Substitutions in a minibinder against a MarR family regulator

The target is a DNA-binding MarR family transcriptional regulator from Bacillota.

Target sequence: MDPKTDNQNEYELFHMVAEINEITYSMNARLMKERQSLFNEDLTSKQTIIMDLVKKESQLSISQLAEAMNVTSSAVSQIVSKLEKEKYLLRAINPDNRREIIVQLDEKGHHYYAKEEEINREIVNRFYSRMKMEDMIQLRDILQKLNLIVEEELSR

Starting binder sequence: MSIEEFARELLKPLDKAYEEASKLIREMKEAGEDAGGVSASSVSMLAVHMQYLQANLPTLQYLLEEAKKNGADEELIEGLERMIRLIQ

The two are predicted to dock like this:
């Protein structure tokens, strides 16, 4: 190894990584702010986690939610009660087990995810559509290569 | 670009990101006491700032070592050391 070449390469590598980090940060922060301005919903973090779990699984019991969140059933029940009052969620008796209460999305919960999907589509149409598909494919391939390197190094 | 120029240009956006993260942390503390929960949007934005800060820790450590070797301005060295402590 050439010591002078190694010092130059190390400097250039750190500088390139810092540049990539800043570009990625700037883009993520700006897009996050735009999503927030378009969505205009102010659910708490715990409310959002419960909503996402219910949406993903279509229905979940209070005990299943508590286990997934690593909290008590009482804590989950309190959050679900607030979401139920605001019509994000509804409680129902499990038709296959009458002693079990399940939680599902209610009308406002469905609207919440429909709005989120609309905003995601808007972001793609406003920003990503401005890139050539060829460039998008190159970006994907480069990111995939880096991801594979990370996977390989962590498997050693 | 010199080690000192690189360090000064990196510290500017890091200082700004730290300031934004600190602002969000203060707002979340106030909301947690009054609103019964921390805003999901605030948590998400804080994560964006913190990931950027943490991703630059290796570069800050590299720059600190190089700045010391090159006899850089003591104010710059202290700035690098301060940012490293804030991130860790």
């Amino acid at each position: 190894m050439d010591p002078k070449t190694d010092n130059q390469n190390e400097y250039e590598l750190f500088h390139m990584v810092a540049e990539i980090n800043e570009i990625t940060y700037s883009m993520n922060a700006r897009l996050m702010k735009e999503r927030q301005s378009l969505f205009n919903e102010d659910l708490t973090s715990k409310q959002t986690i419960i909503m996402d779990l219910v949406k993903k699984e279509s229905q979940l019991s209070i005990s299943q939610l508590a286990e997934a969140m690593n909290v008590t059933s009482s804590a989950v029940s309190q959050i679900v009660s607030k979401l139920e009052k605001e019509k994000y969620l509804l409680r129902a008796i499990n038709p296959d087990n009458r002693r079990e209460i399940i939680v599902q999305l209610d009308e406002k919960g469905h609207h919440y995810y429909a709005k989120e999907e609309e905003i995601n589509r808007e972001i793609v149409n406003r920003f990503y559509s401005r890139m050539k598909m060829e460039d998008m494919i190159q970006l994907r391939d480069i990111l995939q290569k880096l991801n594979l390197i990370v996977e390989e190094e962590l498997s050693r | 670009m010199s080690i000192e120029e690189f360090a000064r240009e990196l510290l500017k956006p890091l200082d700004k990101a730290y300031e934004e993260a600190s602002k969000l942390i203060r707002e979340m503390k106030e909301a947690g006491e009054d609103a019964g929960g921390v805003s999901a949007s605030s948590v998400s934005m804080l994560a964006v700032h913190m990931q950027y800060l943490q991703a630059n820790l290796p570069t800050l450590q590299y720059l600190l070592e190089e700045a010391k070797k090159n006899g850089a301005d003591e104010e710059l060295i202290e700035g690098l050391e301060r940012m490293i402590r804030l991130i860790q």

All structures and binding effects described here were computed, not measured.

1. The first variant carried A17E, in the binder's first helix, where the small alanine had packed against target Y25. It ranked far lower than the starting design, which remained the baseline. No reliable binding pose emerged, so its contacts could not be read. A longer, charged side chain probably fitted poorly where a methyl group had rested against an aromatic ring.

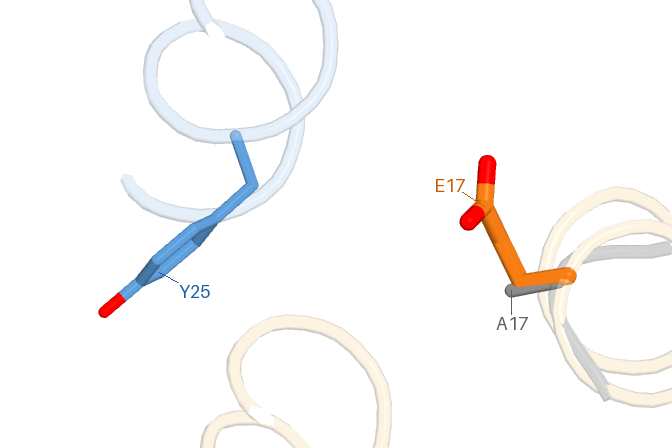
A17E beside target Y25, with the old side chain in gray, the new one in orange and target residues in blue. Only one of the repeated predictions is pictured each time, with dashes for its possible hydrogen bonds; the text goes by what most predictions agree on, which may be fewer bonds.

2. I3L/F6M/Y52F changed both binder helices. In the first, I3 had touched target Y11, and F6 had lain against Y11, F14, H15 and A18; in the second, Y52 had rested on target N21, E22 and Y25. The combination was predicted to weaken binding and was dropped. L3 only grazed Y11 and M6 no longer reached A18, while F52 kept the tyrosine's partners without its hydroxyl. Looser packing or the missing hydroxyl could have mattered, but this variant could not separate them.

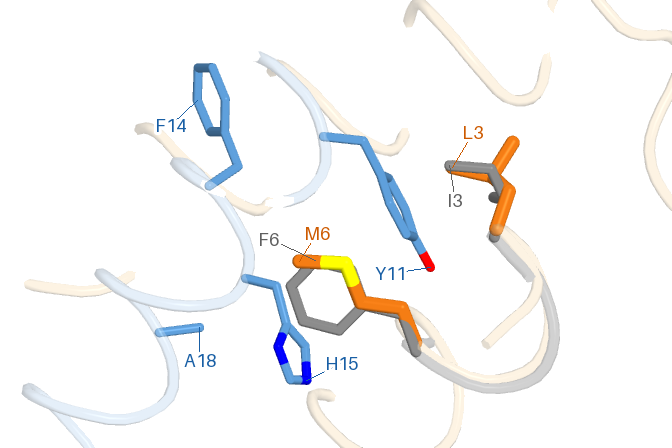
F6M and I3L with target Y11, F14, H15 and A18.

3. S39K lay in the loop between the binder's first two helices, where serine had formed a hydrogen bond with target D42. This variant ranked higher and became the baseline. The lysine packed along D42 and hydrogen-bonded to its backbone. Its longer side chain probably covered more of the target's loop, and a positive charge suits the surroundings of an aspartate.

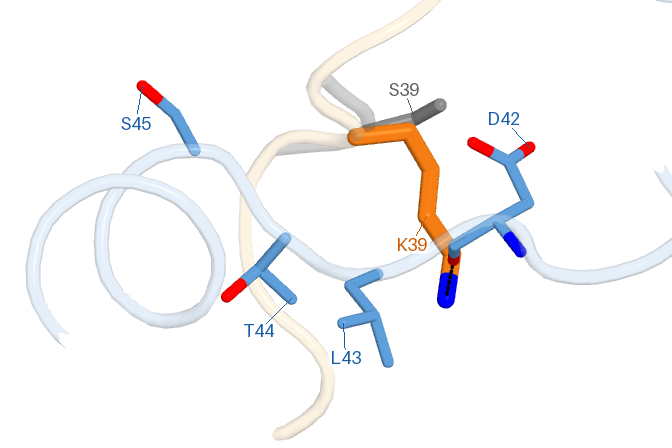
S39K with target D42, L43, T44 and S45.

4. Next came I3L/E20K/A40K. Binder I3 had packed on target Y11, E20 had made no lasting contact, and A40, at the start of the second helix, had formed a backbone-to-backbone hydrogen bond with target L43. Together the substitutions were predicted to strengthen binding, and all three joined S39K in the baseline. L3 packed on Y11, K40 kept the backbone bond, and K20 just brushed target Y25. Such similar contacts did not explain the gain. Added positive charge may have suited the acidic target, though no single substitution could be credited.

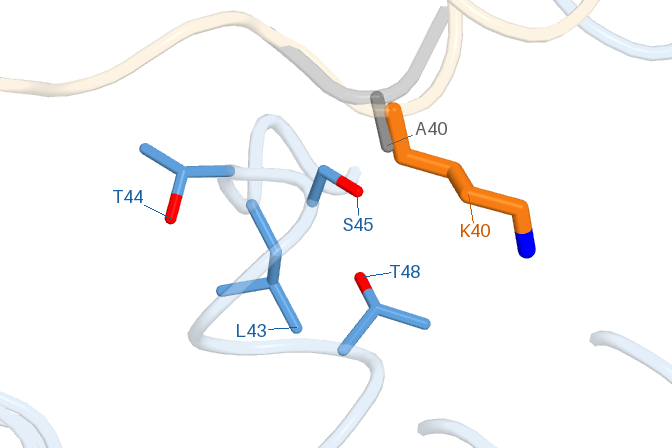
A40K with target L43, T44, S45 and T48.

5. K12S shortened a residue in the binder's first helix that had no persistent contact with the target. The ranking held about level, and the baseline was kept. Serine made no steady contact either, although the backbone of binder L3 gained a hydrogen bond to target Y11. Position 12 appeared to contribute little to the interface.

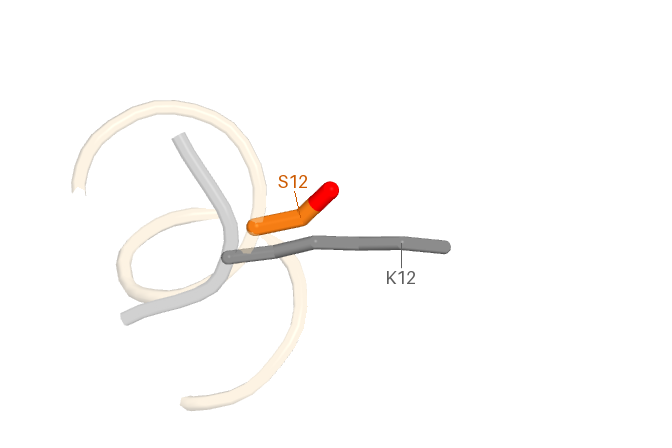
K12S, with no target residue near enough to be drawn.

6. P13K/G37N/S44D altered the binder's first helix, loop and second helix, respectively. P13 had packed against target E22, G37 had skimmed T44, and S44 had rested on M32. Predicted binding was essentially unchanged, so the set was not adopted. K13 added a salt bridge to its packing on E22, N37 and D44 kept their predecessors' contacts, and the backbone of binder A55 gained a hydrogen bond to target N21. The salt bridge may have been worth little in water, or the other substitutions may have offset it.

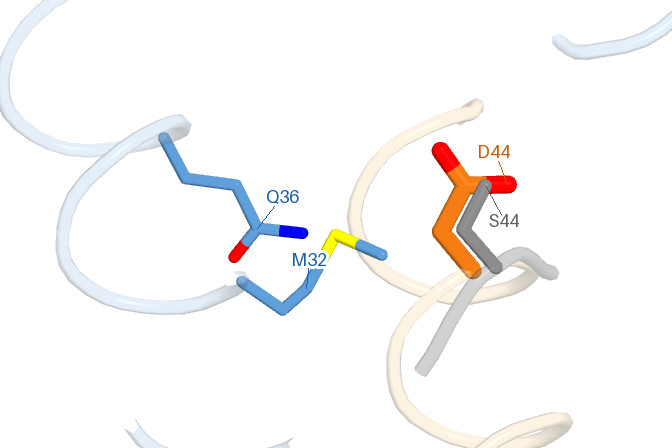
S44D with target M32 and Q36.

7. S2T added a methyl group near the binder's N-terminus, where serine had lacked a steady partner on the target. This variant ranked alongside the baseline and was not carried forward. T2 formed a hydrogen bond to target Y11 through its backbone. A bond at a chain end, which is often mobile and exposed to water, may add little.

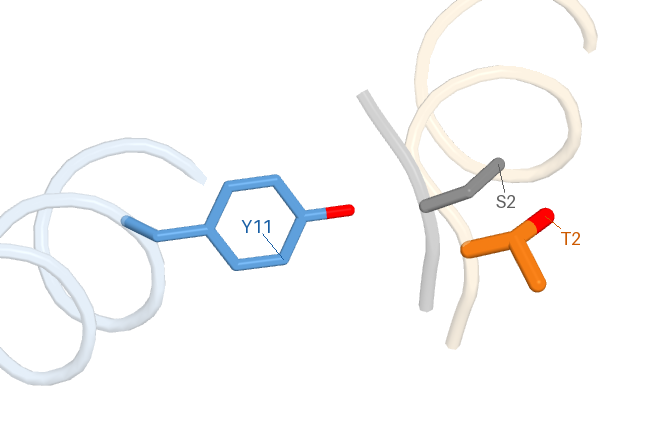
S2T beside target Y11.

8. In the binder's second helix, V48I enlarged a side chain that had packed against target Y25, N28 and A29. There was no clear effect on predicted binding, and valine stayed. Isoleucine kept those partners and also reached target M32, while binder K20 came close to the like-charged target K33. The site evidently had room for a slightly larger hydrophobic residue, but any benefit was either small or cancelled by that repulsion.

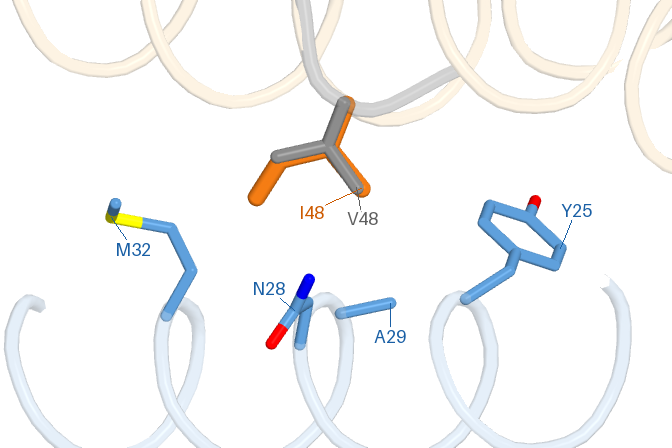
V48I with target Y25, N28, A29 and M32.

9. A47G removed the methyl group of a second-helix residue that had made no regular contact with the target. The variant ranked about the same, leaving the baseline in place. Glycine also stayed clear of the target, and the hydrogen bond from the backbone of binder A55 to target N21 reappeared. Glycine tends to destabilize helices, but no such cost was evident in the ranking.

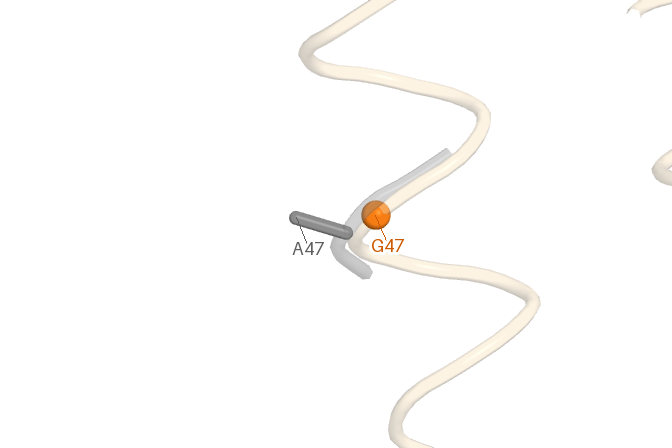
A47G, with no target residue within drawing range.

10. Y52W put a larger ring system in the binder's second helix, where tyrosine had lain across target N21, E22 and Y25. It ranked lower and was set aside. Tryptophan touched the same residues, but binder P13 lost its packing on target E22, and binder A17 lost its packing on Y25. The bulkier indole probably held the neighbouring first helix away from the target. Keeping the local contacts had not been enough to preserve the surrounding fit.

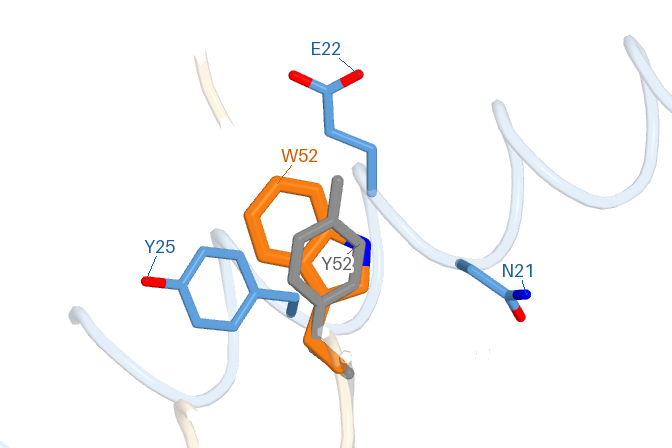
Y52W with target N21, E22 and Y25.

11. M1P/K12S/P13K combined a new N-terminal residue with two substitutions seen earlier. In the baseline, binder M1 had packed on target H15, K12 had no steady partner, and P13 had touched target E22. The result was a near tie, and the baseline stood. P1 kept the H15 contact and made a backbone hydrogen bond to target Y11, S12 remained unengaged, and K13 again packed on E22 and formed a salt bridge with it. The bond between binder A55 and target N21 also returned. In two different combinations, then, the salt bridge had come without a net predicted gain.

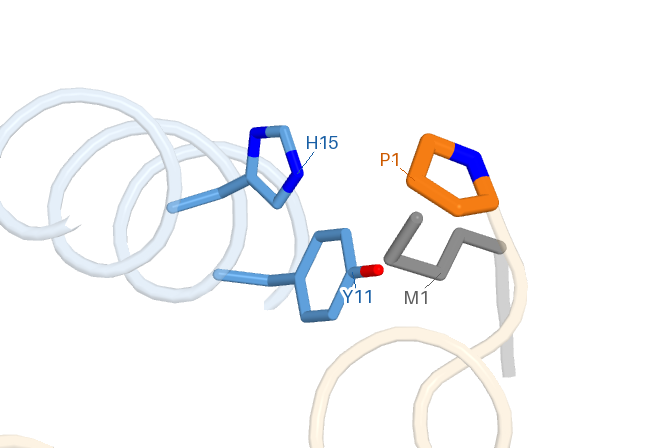
M1P with target Y11 and H15.

12. F6M was now tested alone, replacing the first-helix phenylalanine that packed on target F14, H15 and A18 in the baseline. Predicted binding hardly moved, and F6 was retained. Methionine touched target Y11 and H15 instead, while binder E66 gained packing and a hydrogen bond with Y11. This patch seemed able to accommodate a flexible hydrophobic residue by rearranging its contacts. Since I3L had also been tolerated in variant 4, suspicion for the decline in variant 2 fell on Y52F, although it was never tested alone and the backgrounds differed.

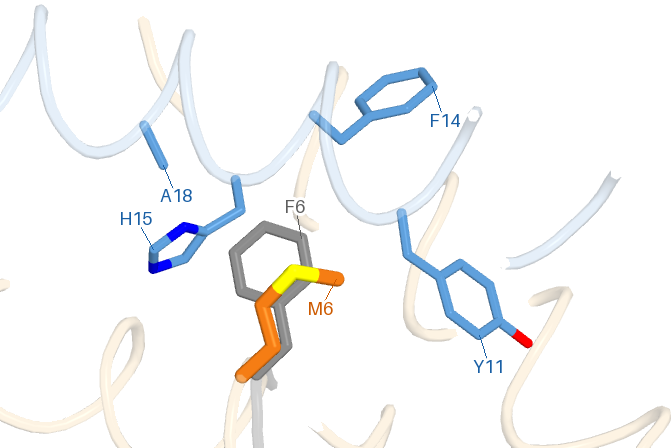
F6M with target Y11, F14, H15 and A18.

13. A17Y placed an aromatic side chain where the binder's alanine had sat against target Y25. The substitution was predicted to weaken binding sharply and was discarded. The new tyrosine only brushed target Y25 and S26, and binder H49 lost its packing on Y25. Taken with A17E, this suggested a shortage of space at position 17, since both a charged and a neutral larger side chain fared badly.

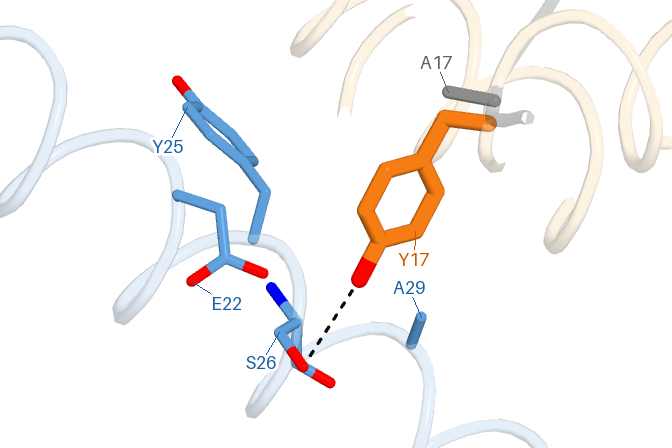
A17Y with target E22, Y25, S26 and A29.

14. E9I/A17L/Y52L introduced aliphatic residues into the binder's first two helices. E9 had made only glancing contact with target H15, A17 had packed on Y25, and Y52 had covered N21, E22 and Y25. The variant fell far below the baseline and was not kept. I9 had no steady contact, L17 still packed on Y25, and L52 kept N21 and Y25 but lost E22. Elsewhere, binder P13 also lost target E22, binder S41 lost its backbone hydrogen bond to target Q36, and binder V48 traded target N28 for M32. These scattered changes suggested a shifted fit, to which crowding at position 17 and the missing ring at 52 could both have contributed.

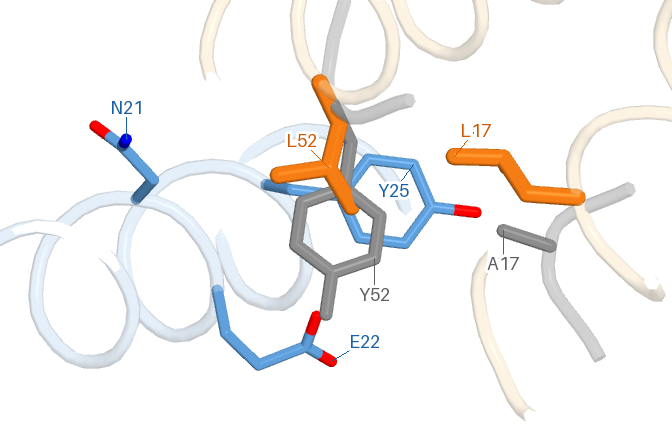
Y52L and A17L with target N21, E22 and Y25.

15. In L3M/L10N/K39M, the binder residues replaced were L3, which had packed on target Y11, L10, which had grazed A18, and K39, which in the baseline packed on D42 and formed a salt bridge with it. A large loss of binding was predicted, so the baseline was unchanged. M3 made no stable contact, N10 still grazed A18, and M39 only skimmed target Q36 and the stretch from N40 to L43. Binder K40 gained a salt bridge with target E116, but binder F6 lost target A18 and binder M45 lost target K33. Giving up the charge pair with D42 was a plausible cause, as were the lost packing on Y11 and a polar residue at position 10 disturbing the first helix.

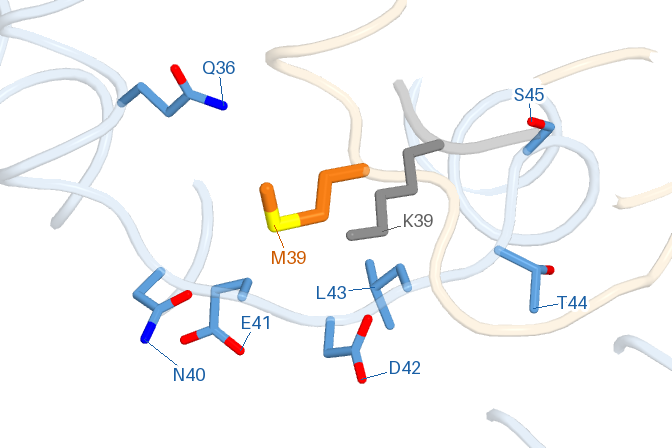
K39M with target Q36 and the stretch from N40 to S45, including D42.

16. K39A/N56E/T59K changed the binder's loop and second helix. K39 had paired with target D42, N56 had lightly touched A18 and N21, and T59 had packed on F14. This set ranked much lower and was dropped. It yielded no dependable pose, so any explanation was tentative. Alanine could not have kept the salt bridge, and the other two substitutions put charges beside the nonpolar target residues A18 and F14. Their separate effects remained unknown.

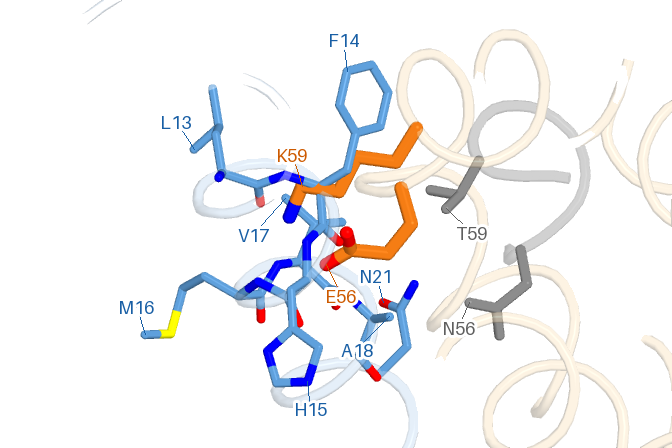
T59K and N56E laid onto the earlier design's pose, with target residues including F14, A18 and N21.

17. Y52L was tried on its own, removing the binder ring that had spanned target N21, E22 and Y25. It was predicted to weaken binding greatly, and tyrosine stayed. Leucine reached N21 and Y25 but not E22, and binder A17 lost its packing on Y25. With tryptophan also ranking lower, the site appeared to need tyrosine's particular size and shape. Y52L alone could have accounted for the decline in variant 14, leaving the effect of A17L unresolved.

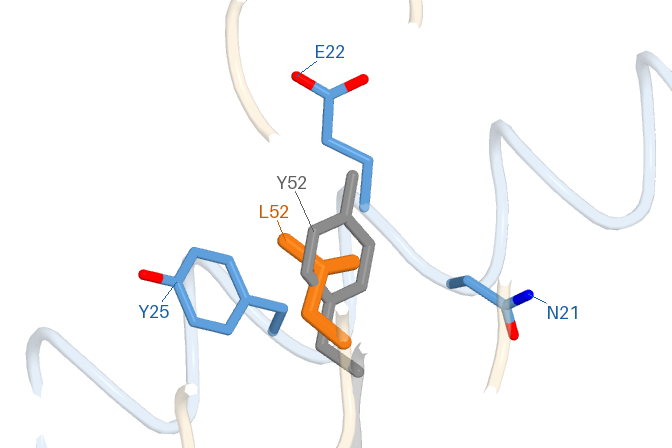
Y52L with target N21, E22 and Y25.

18. Y62W enlarged a ring late in the binder's second helix, where tyrosine had hydrogen-bonded to target E10 and packed on Y11 and F14. The ranking showed no real difference, and the baseline was retained. Tryptophan packed on E10, Y11 and F14 without that hydrogen bond, and the backbone of binder A55 again bonded to target N21. Unlike position 52, this site seemed to have room for an indole, whose packing may have made up for the lost bond.

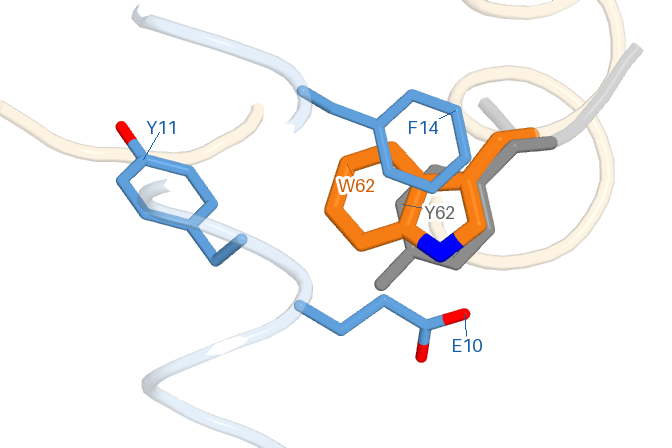
Y62W with target E10, Y11 and F14.

The best design overall was variant 4, which differed from the start by I3L/E20K/S39K/A40K. It ranked higher than the starting binder, and its interface was predicted with confidence.

Final binder sequence: MSLEEFARELLKPLDKAYEKASKLIREMKEAGEDAGGVKKSSVSMLAVHMQYLQANLPTLQYLLEEAKKNGADEELIEGLERMIRLIQ

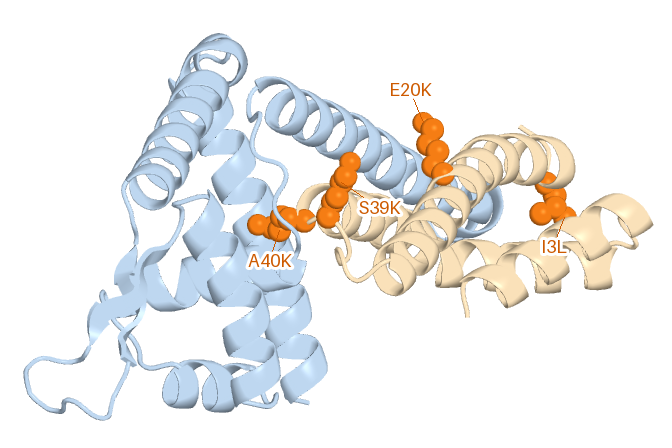
The whole final complex, with the target in pale blue, the binder in pale orange and the side chains that differ from the start as orange spheres.

The predictions favored, above all, a close fit around target Y25, which was contacted by binder A17, V48, H49 and Y52. Position 17 did best with a small alanine, and position 52 with a tyrosine spanning target N21, E22 and Y25. Position 48 accepted valine or isoleucine. H49, which hydrogen-bonded to Y25, was never varied, nor was binder M45, which packed on target A29, M32 and K33.

At the target's loop, the predictions favored lysine at binder position 39, next to D42. This was the only substitution to raise the ranking on its own. Beside it, binder V38 and K40 made backbone hydrogen bonds with target S45 and L43, respectively. The lysines at 20 and 40 were supported only as a group with L3.

The patch around target Y11, F14, H15 and A18 took hydrophobic or aromatic partners with more latitude: isoleucine or leucine at binder position 3, phenylalanine or methionine at 6, and tyrosine or tryptophan at 62. Extra backbone hydrogen bonds to target Y11 or N21, or a salt bridge to E22, came with no clear predicted benefit.

The predictions argued most directly against large or charged residues at binder position 17 and against leucine or tryptophan at 52. On the weaker evidence of combined substitutions, they also discouraged removing the charge at 39, making 10 polar, or placing charges at 56 and 59, beside the target's nonpolar patch.